Student: The target is a DUF6980 domain-containing protein from Alphaproteobacteria, possibly just one domain of it: MTYHPKTRQFGIPVLDGGGSFIAIRHDPWSGRPLPADLRDRYFAEIEALGLDAAEDDLPEEFLSENWWLERGL

The starting binder is an antibody Fv: VH: EVQLVESGAEVKKPGASVKVSCKASGYTFTDYNITWVRQAPGQGLEWMGWINPNIGRTNYAQRLQGRVTMTTDTSTSTAYMELRSLRSDDTAVYYCARSLTPVTPEYDDGDQPWGQGTLVTVSS VL: DIQMTQSPSSLSASVGDRVTITCRASQSIYKALNWYQQKPGKAPKLLISADGNLQSGVPSRFSGSGSGTDFTLTISSLQPDDFATYYCQQDFGIQRTFGQGTKLEIK

Here is the predicted structure of the unmutated complex.
Amino acid sequence: MTYHPKTRQFGIPVLDGGGSFIAIRHDPWSGRPLPADLRDRYFAEIEALGLDAAEDDLPEEFLSENWWLERGL
Amino acid sequence: EVQLVESGAEVKKPGASVKVSCKASGYTFTDYNITWVRQAPGQGLEWMGWINPNIGRTNYAQRLQGRVTMTTDTSTSTAYMELRSLRSDDTAVYYCARSLTPVTPEYDDGDQPWGQGTLVTVSS
Amino acid sequence: DIQMTQSPSSLSASVGDRVTITCRASQSIYKALNWYQQKPGKAPKLLISADGNLQSGVPSRFSGSGSGTDFTLTISSLQPDDFATYYCQQDFGIQRTFGQGTKLEIK
Repeated sequence: MTYHPKTRQFGIPVLDGGGSFIAIRHDPWSGRPLPADLRDRYFAEIEALGLDAAEDDLPEEFLSENWWLERGL
Repeated sequence: EVQLVESGAEVKKPGASVKVSCKASGYTFTDYNITWVRQAPGQGLEWMGWINPNIGRTNYAQRLQGRVTMTTDTSTSTAYMELRSLRSDDTAVYYCARSLTPVTPEYDDGDQPWGQGTLVTVSS
Repeated sequence: DIQMTQSPSSLSASVGDRVTITCRASQSIYKALNWYQQKPGKAPKLLISADGNLQSGVPSRFSGSGSGTDFTLTISSLQPDDFATYYCQQDFGIQRTFGQGTKLEIK
């Protein structure tokens, strides 16, 4: 199980050589719920600033978990 | 059982300060934010701000910026909200609430507990 | 700040009625809209978190819908325990804003 702090996602690696992962919402061994992921929220917050995550330089807090820590998520 | 227990009611004069405490139990205090919300008599809810006890980060409602300070004491699992330069329109019940979602890579317990509320009366 | 406007401010309804409460944001808040229930003398209780997620222990007759600026709380068949004041709250960005509340009374 991997953890991706910037978007607060938990995942299982897909071993295809591309670094992709399957997002999970529960610990697959215990069944316990994990915190809700923030992937879609991340892009929505960036869009609300008038920015495009693929094309624009982003404010520094969006390069790490700081953007959701600073927003109290 | 997760609980938040607030300090007792207070009566203050305009210009004074008040500090309300919120003692948490039944969970790891540093894994969740604490939010403060107030409600004037007969009125709606007003968000005041939150604090992350792990890193000490805060954010306050814009209209309260400069008058409010939120702190924590992790050794006692207690959050504090101090409101300064009190006015009569600060008369309200003050609530603390724990965030629904942990701010650390911990399991989610699916709960958002609230304190019982602290009445602060500001009168001359 | 993002303004949240609830409609109606109050309503009277009978047990068994379908009740709809709306909440409008002054700008897009994506799906970042929560619904709270509050009974007299008690702290608010979270019913529905962002994206219509029903909280544990909340009856399935409660539902939330909407995205962007227009959101709806629906109670499909009103029960005696549902007479309370309801608040929407946006949590998009840094500031949080509650609607002014909707008081639901027995008819």

Where do they meet?

Tutor: All the structures and binding outcomes here come from a model, and none is measured. Binder residues are marked HC for heavy chain or LC for light chain, and unmarked residues are the target's. Numbering runs sequentially along each chain.

HC CDR3 lies against strand residues Tyr3 and Phe10 and loop residues from Asp27 to Pro35. LC CDR1 and CDR3 meet the helix from Asp40 to Ala48. Both chains reach the stretch from Glu70 to Gly72.

Student: The first trial makes HC Ile55Ser and HC Glu106Ser. The old residues only graze Leu69 and Pro35, respectively. What happens?

Tutor: The pair is computed to be unfavorable, so the starting design remains the running best. No reliable pose emerges, and such faint original contacts don't explain the result.

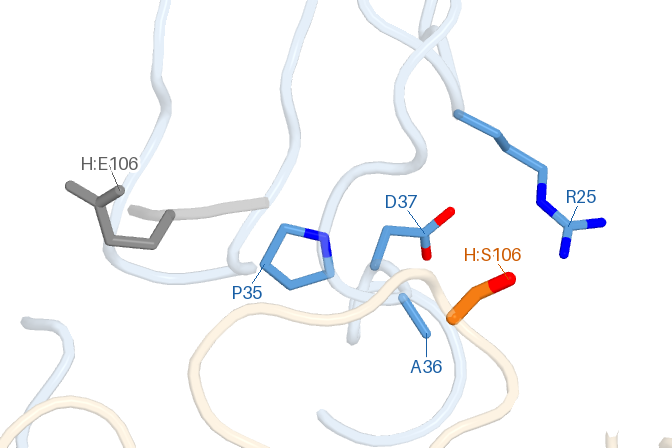
HC Glu106Ser near target Arg25, Pro35, Ala36 and Asp37, with the old side chain gray, the new one orange and target residues blue. In every panel, a dashed line is a polar contact in that particular model; some don't hold up in repeat predictions, and the text doesn't count them.

Student: What about LC Tyr30Trp with LC Gly52Asn? The tyrosine rests on Asp40, Arg41 and Ala44, while the glycine has no lasting target contact.

Tutor: This is computed to be favorable, and both mutations carry forward. LC Trp30 covers the same residues, LC Asn52 makes no consistent contact, and LC Phe92 stops packing against Arg41. The larger ring may cover the helix better, though neither mutation is tested alone.

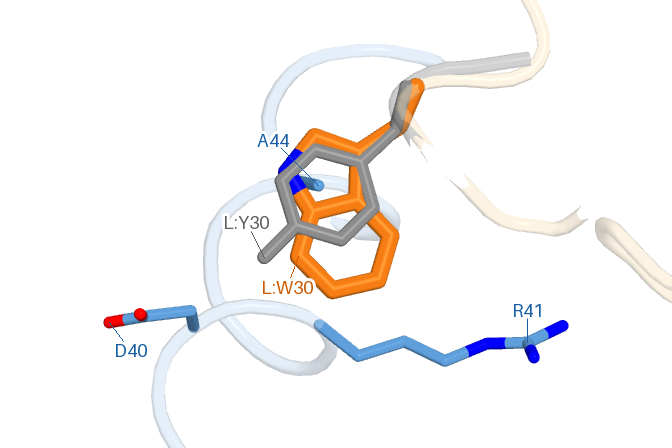
LC Tyr30Trp beside target Asp40, Arg41 and Ala44.

Student: Next come HC Pro102Ile and LC Asp91Trp. The proline sits against Pro35, and the aspartate makes a salt bridge and a backbone hydrogen bond to Arg41.

Tutor: Together they are computed to be strongly unfavorable and are dropped. The binder cannot be placed with confidence. Trading a charge partner of Arg41 for a bulky neutral ring is a plausible cause, but losing the rigid proline could also matter.

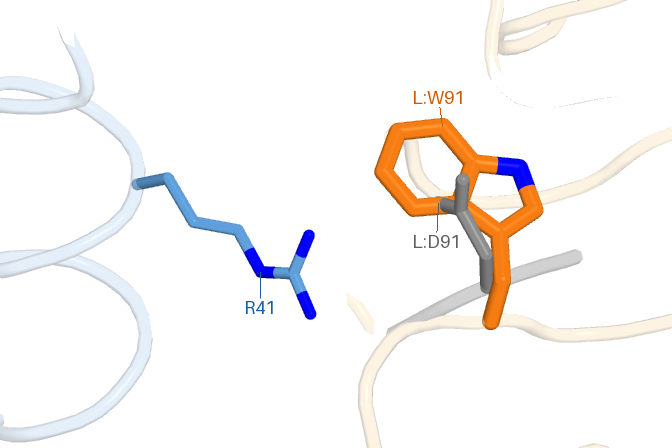
LC Asp91Trp beside target Arg41.

Student: And HC Asp108Met alone? That aspartate lies against Leu34 and Pro35 and shares a backbone-to-backbone hydrogen bond with Pro33.

Tutor: On this running best, it is computed to be unfavorable and isn't kept. The pose shifts, leaving HC Met108 without a stable contact, and HC CDR3 loses packing on Pro35 and Tyr3. Hydrogen bonds appear from HC Asn33 to Gly72 and from LC Phe92 to Arg41 and Arg71, but they apparently don't compensate.

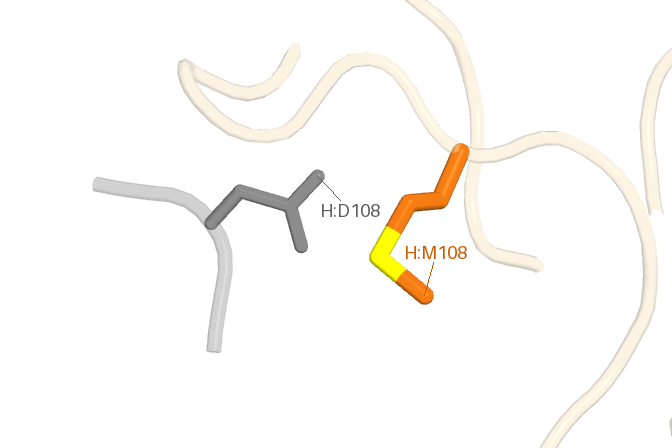
HC Asp108Met, with no target residue close enough to be drawn.

Student: How do HC Tyr107His and LC Gly93Ser fare? The tyrosine hydrogen-bonds to Asp27 and packs against Asp27, Arg32 and Leu34. The glycine's backbone hydrogen-bonds to Glu45.

Tutor: They are computed to be unfavorable, and the running best stands. HC His107 hydrogen-bonds to both Asp27 and Arg32 but no longer reaches Leu34. LC Ser93 loses Glu45, while LC Phe92 gains a backbone bond to Arg41. An added polar contact may not repay the lost packing, although either mutation could be responsible.

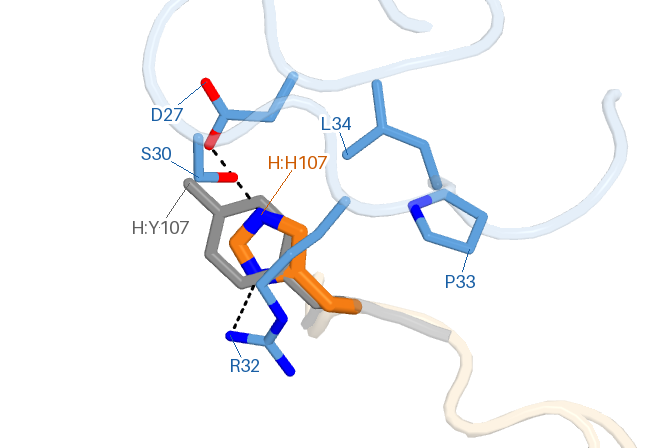
HC Tyr107His among target Asp27, Ser30, Arg32, Pro33 and Leu34.

Student: Another trial pairs HC Pro105Asp with the reversion LC Trp30Tyr. The proline touches Tyr3 and Phe10, and the tryptophan covers Asp40, Arg41 and Ala44.

Tutor: That combination is computed to be very unfavorable and is discarded. There is no dependable pose to inspect. A carboxylate probably suits the aromatic patch less than proline's nonpolar ring does, and the reversion may add to the cost.

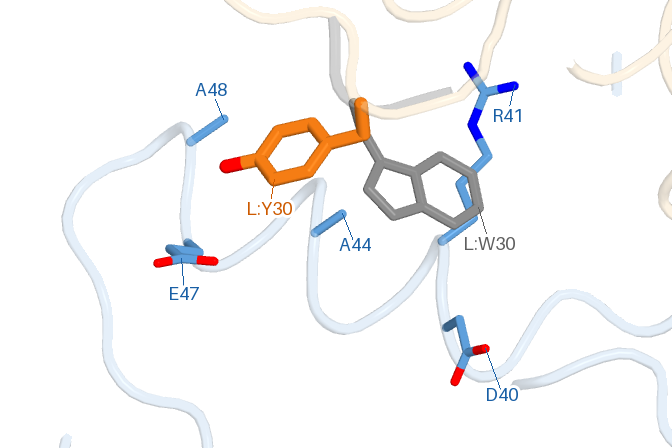
LC Trp30Tyr near target Asp40, Arg41, Ala44, Glu47 and Ala48.

Student: What of HC Glu106Asp with HC Tyr107Glu? The old glutamate brushes Pro35, and the tyrosine engages Asp27, Arg32 and Leu34.

Tutor: The result is computed to be unfavorable, so neither stays. HC Asp106 has no steady partner, and HC Glu107 only skims His26 and Pro33. Neighboring HC residues lose packing on Tyr3, Phe10 and Pro35, though the LC gains contacts with Arg41 and Glu70. Glutamate lacks the ring's broad surface and may be repelled by Asp27.

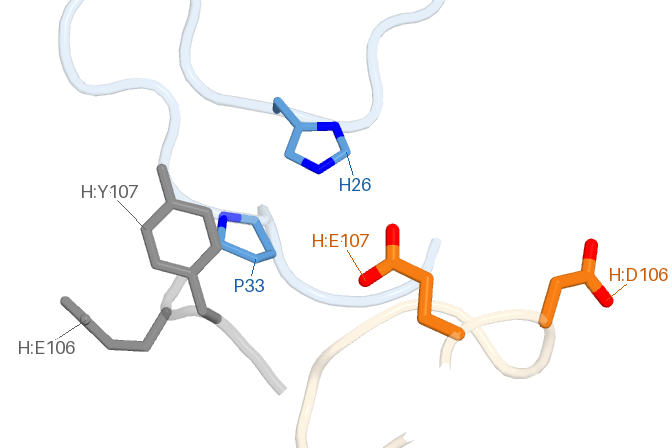
HC Tyr107Glu and HC Glu106Asp with target His26 and Pro33.

Student: Then HC Val103Ala and HC Pro105Trp? The valine lightly touches Trp68, Leu69 and Leu73, and the proline meets Tyr3 and Phe10.

Tutor: These are computed to be strongly unfavorable, leaving the running best unchanged. No trustworthy pose results. Tryptophan may be too large, or the loop may need proline's backbone constraint. The smaller residue at HC 103 could also contribute.

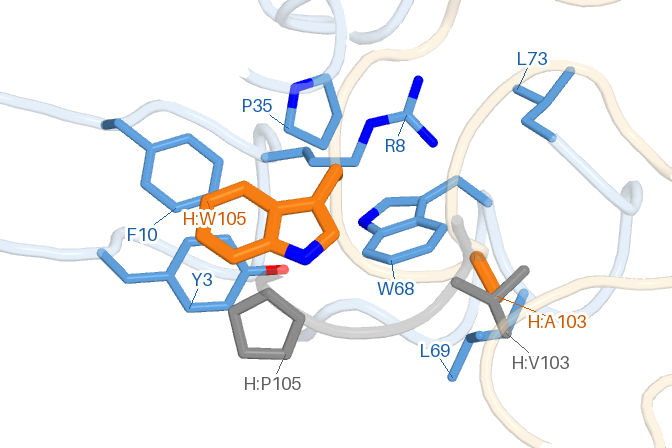
HC Pro105Trp and HC Val103Ala with target residues including Tyr3, Phe10, Trp68 and Leu73.

Student: Suppose HC Val103Met comes with LC Phe92Lys. The valine has those same light contacts, and the phenylalanine lies on Ala44, Glu45 and Ala48.

Tutor: This pair is computed to be highly unfavorable and is set aside. Its placement is uncertain. Lysine could in principle pair with Glu45, but the alanines offer a nonpolar surface that probably prefers a ring. Methionine's share is unknown.

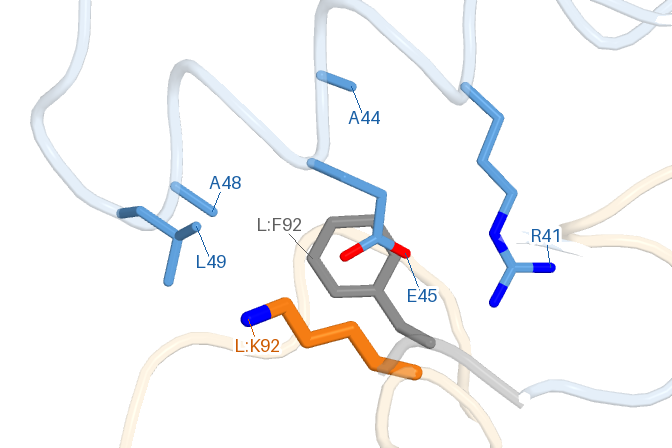
LC Phe92Lys near target Arg41, Ala44, Glu45, Ala48 and Leu49.

Student: What about HC Tyr107Thr and LC Gly93Asn? Again the tyrosine contacts Asp27, Arg32 and Leu34, and the glycine bonds to Glu45.

Tutor: They are computed to be strongly unfavorable, and neither is retained. Without a reliable pose, I can only infer that threonine is too short to replace the tyrosine, or that asparagine fits poorly in LC CDR3.

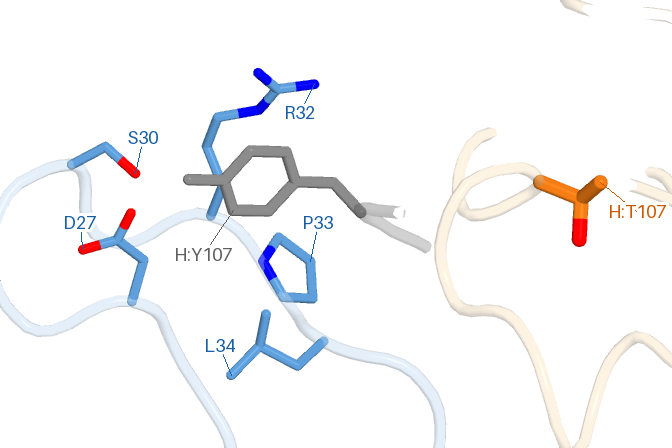
HC Tyr107Thr among target Asp27, Ser30, Arg32, Pro33 and Leu34.

Student: And LC Asp91Tyr by itself, replacing the salt-bridge partner of Arg41?

Tutor: That single mutation is computed to be very unfavorable, so the aspartate stays. No convincing pose is found. Here the position is isolated, and the result agrees with the earlier tryptophan. Lost charge pairing, added bulk or both could explain it.

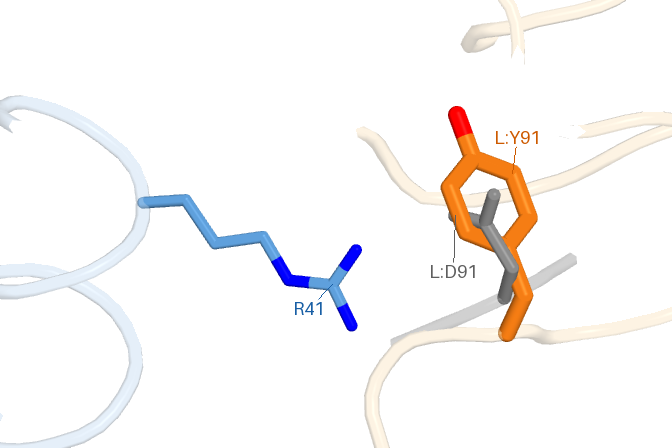
LC Asp91Tyr beside target Arg41.

Student: Next are HC Asp108Lys and LC Trp30Phe. The aspartate contacts Pro33, Leu34 and Pro35, and the tryptophan lies over Asp40, Arg41 and Ala44.

Tutor: The variant is computed to be highly unfavorable and is dropped. Its pose is unresolved. Reversing the charge may disturb HC CDR3, and the smaller ring may cover less helix, but the effects can't be separated.

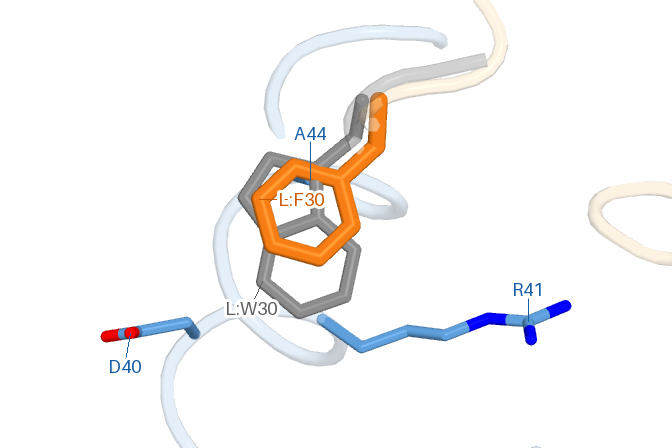
LC Trp30Phe beside target Asp40, Arg41 and Ala44.

Student: How about LC Gly93Ala with LC Arg96Trp? The glycine bonds to Glu45, and the arginine hydrogen-bonds to the backbones of Arg71 and Gly72.

Tutor: This design is computed to be favorable and becomes the running best. LC Trp96 keeps the Arg71 bond and packs against Gly72. LC Phe92 gains backbone bonds to Arg41 and Arg71, and LC Asp91 now touches Leu73. Meanwhile LC Ala93 loses Glu45, and HC Arg57 loses Glu70.

Tryptophan may help by adding packing while removing a positive charge that sits near Arg41 in the starting design. Still, the credit belongs to the pair.

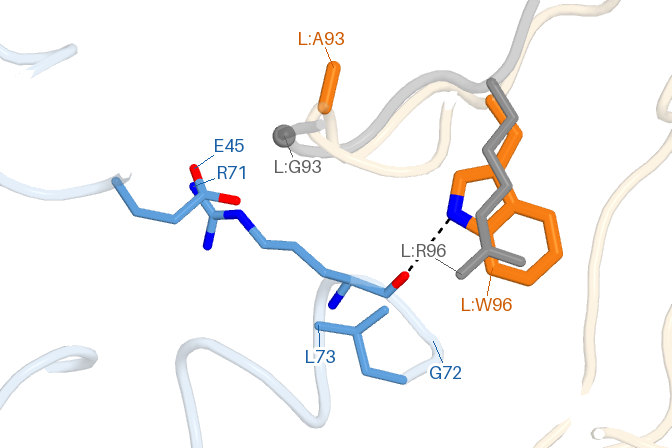
LC Arg96Trp and LC Gly93Ala with target Glu45, Arg71, Gly72 and Leu73.

Student: HC Asp108Met now comes up on this running best. The aspartate still bonds to Pro33 and rests against Leu34 and Pro35. What happens?

Tutor: Here it is computed to be favorable and is carried forward. HC Met108 preserves the backbone bond and the packing, while HC Thr101 loses a contact with Arg8. Those contacts don't explain the gain. Perhaps the new LC CDR3 residues steady the pose enough for methionine to exploit this nonpolar surface, since the same mutation shifts the pose without them.

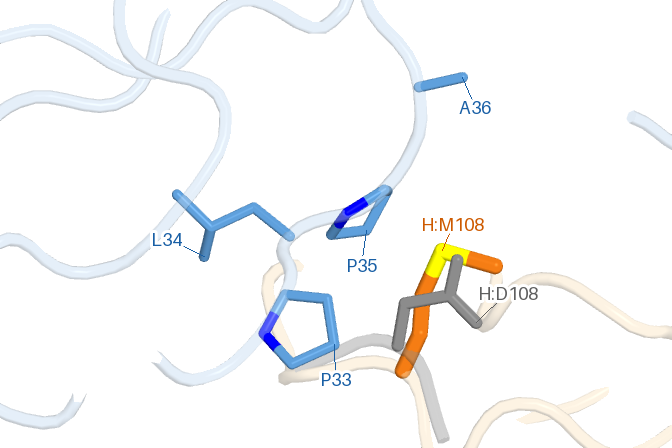
HC Asp108Met beside target Pro33, Leu34, Pro35 and Ala36.

Student: What follows from HC Thr101Met and LC Trp96Gln? The threonine touches Pro35, while the tryptophan bonds to Arg71 and packs against it and Gly72.

Tutor: They are computed to be strongly unfavorable, and the running best holds. HC Met101 merely grazes Leu73, LC Gln96 hardly reaches Arg71, and LC Asp91 loses Leu73. Both mutated positions give up packing, which probably accounts for the cost.

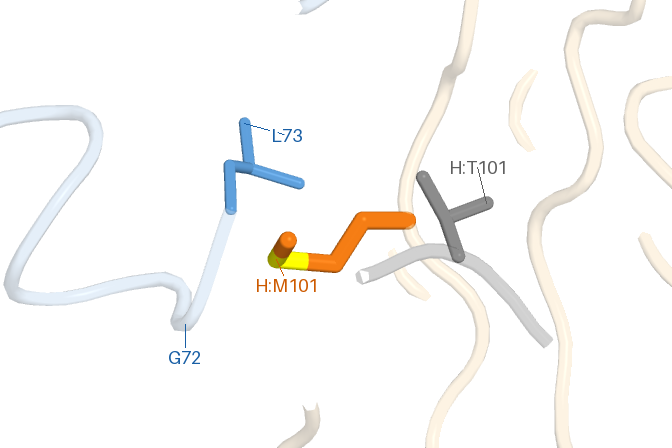
HC Thr101Met near target Gly72 and Leu73.

Student: And HC Tyr107Trp with LC Ile94Leu? The tyrosine has its Asp27 bond and loop packing, and the isoleucine sits against Glu70 and Arg71.

Tutor: The pair is computed to be very unfavorable and isn't kept. Both new residues retain their packing partners, and HC Met108 adds packing on Pro33. However, the Asp27 hydrogen bond disappears, as does the bond from LC Phe92 to Arg71. Similar packing may be unable to replace those bonds.

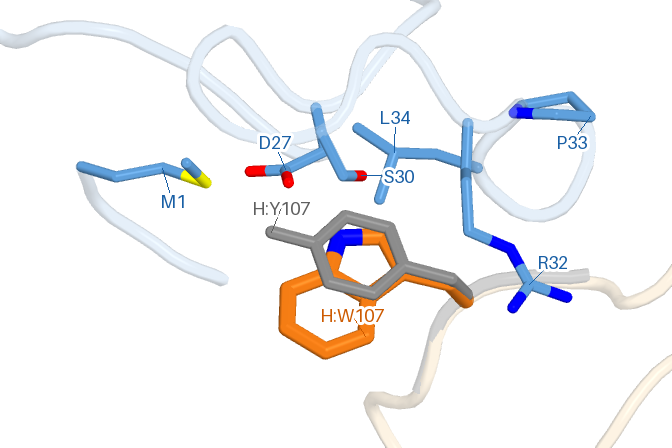
HC Tyr107Trp among target residues including Asp27, Arg32 and Leu34.

Student: Which design is best overall?

Tutor: The one carrying HC Asp108Met with LC Tyr30Trp, LC Gly52Asn, LC Gly93Ala and LC Arg96Trp. It is computed to be far more favorable than the start, with moderate confidence in the predicted interface.

Its sequence is: VH: EVQLVESGAEVKKPGASVKVSCKASGYTFTDYNITWVRQAPGQGLEWMGWINPNIGRTNYAQRLQGRVTMTTDTSTSTAYMELRSLRSDDTAVYYCARSLTPVTPEYMDGDQPWGQGTLVTVSS VL: DIQMTQSPSSLSASVGDRVTITCRASQSIWKALNWYQQKPGKAPKLLISADNNLQSGVPSRFSGSGSGTDFTLTISSLQPDDFATYYCQQDFAIQWTFGQGTKLEIK

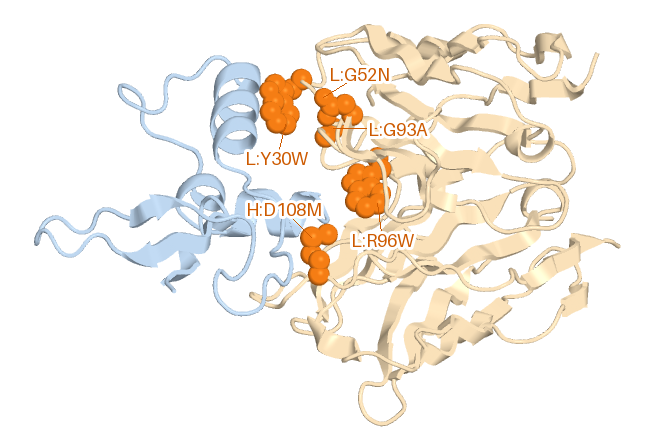
The whole final complex, with the target pale blue, the binder pale orange and side chains that differ from the start as orange spheres.

Student: So what does this target want from a binder?

Tutor: At the helix, the predictions favor a small acidic residue, LC Asp91, paired with Arg41 and accompanied by the aromatic LC Trp30 and LC Phe92. Around Glu70 to Gly72, they favor packing from LC Trp96, LC Ile94 and the unvaried HC Trp50, plus hydrogen bonds to Arg71.

In HC CDR3, they favor HC Tyr107, which combines a ring for packing with a hydroxyl for Asp27. Compact residues supply further packing: HC Pro105 on Tyr3 and Phe10, and HC Thr101 and HC Pro102 on Pro35. Nonpolar HC Met108 is favored only once LC Ala93 and LC Trp96 are present.

The predictions argue most directly against a bulky aromatic at LC 91. They also disfavor replacing HC Tyr107 or HC Pro105, and placing lysine at LC 92 or HC 108 or glutamine at LC 96, though that evidence comes from paired mutations.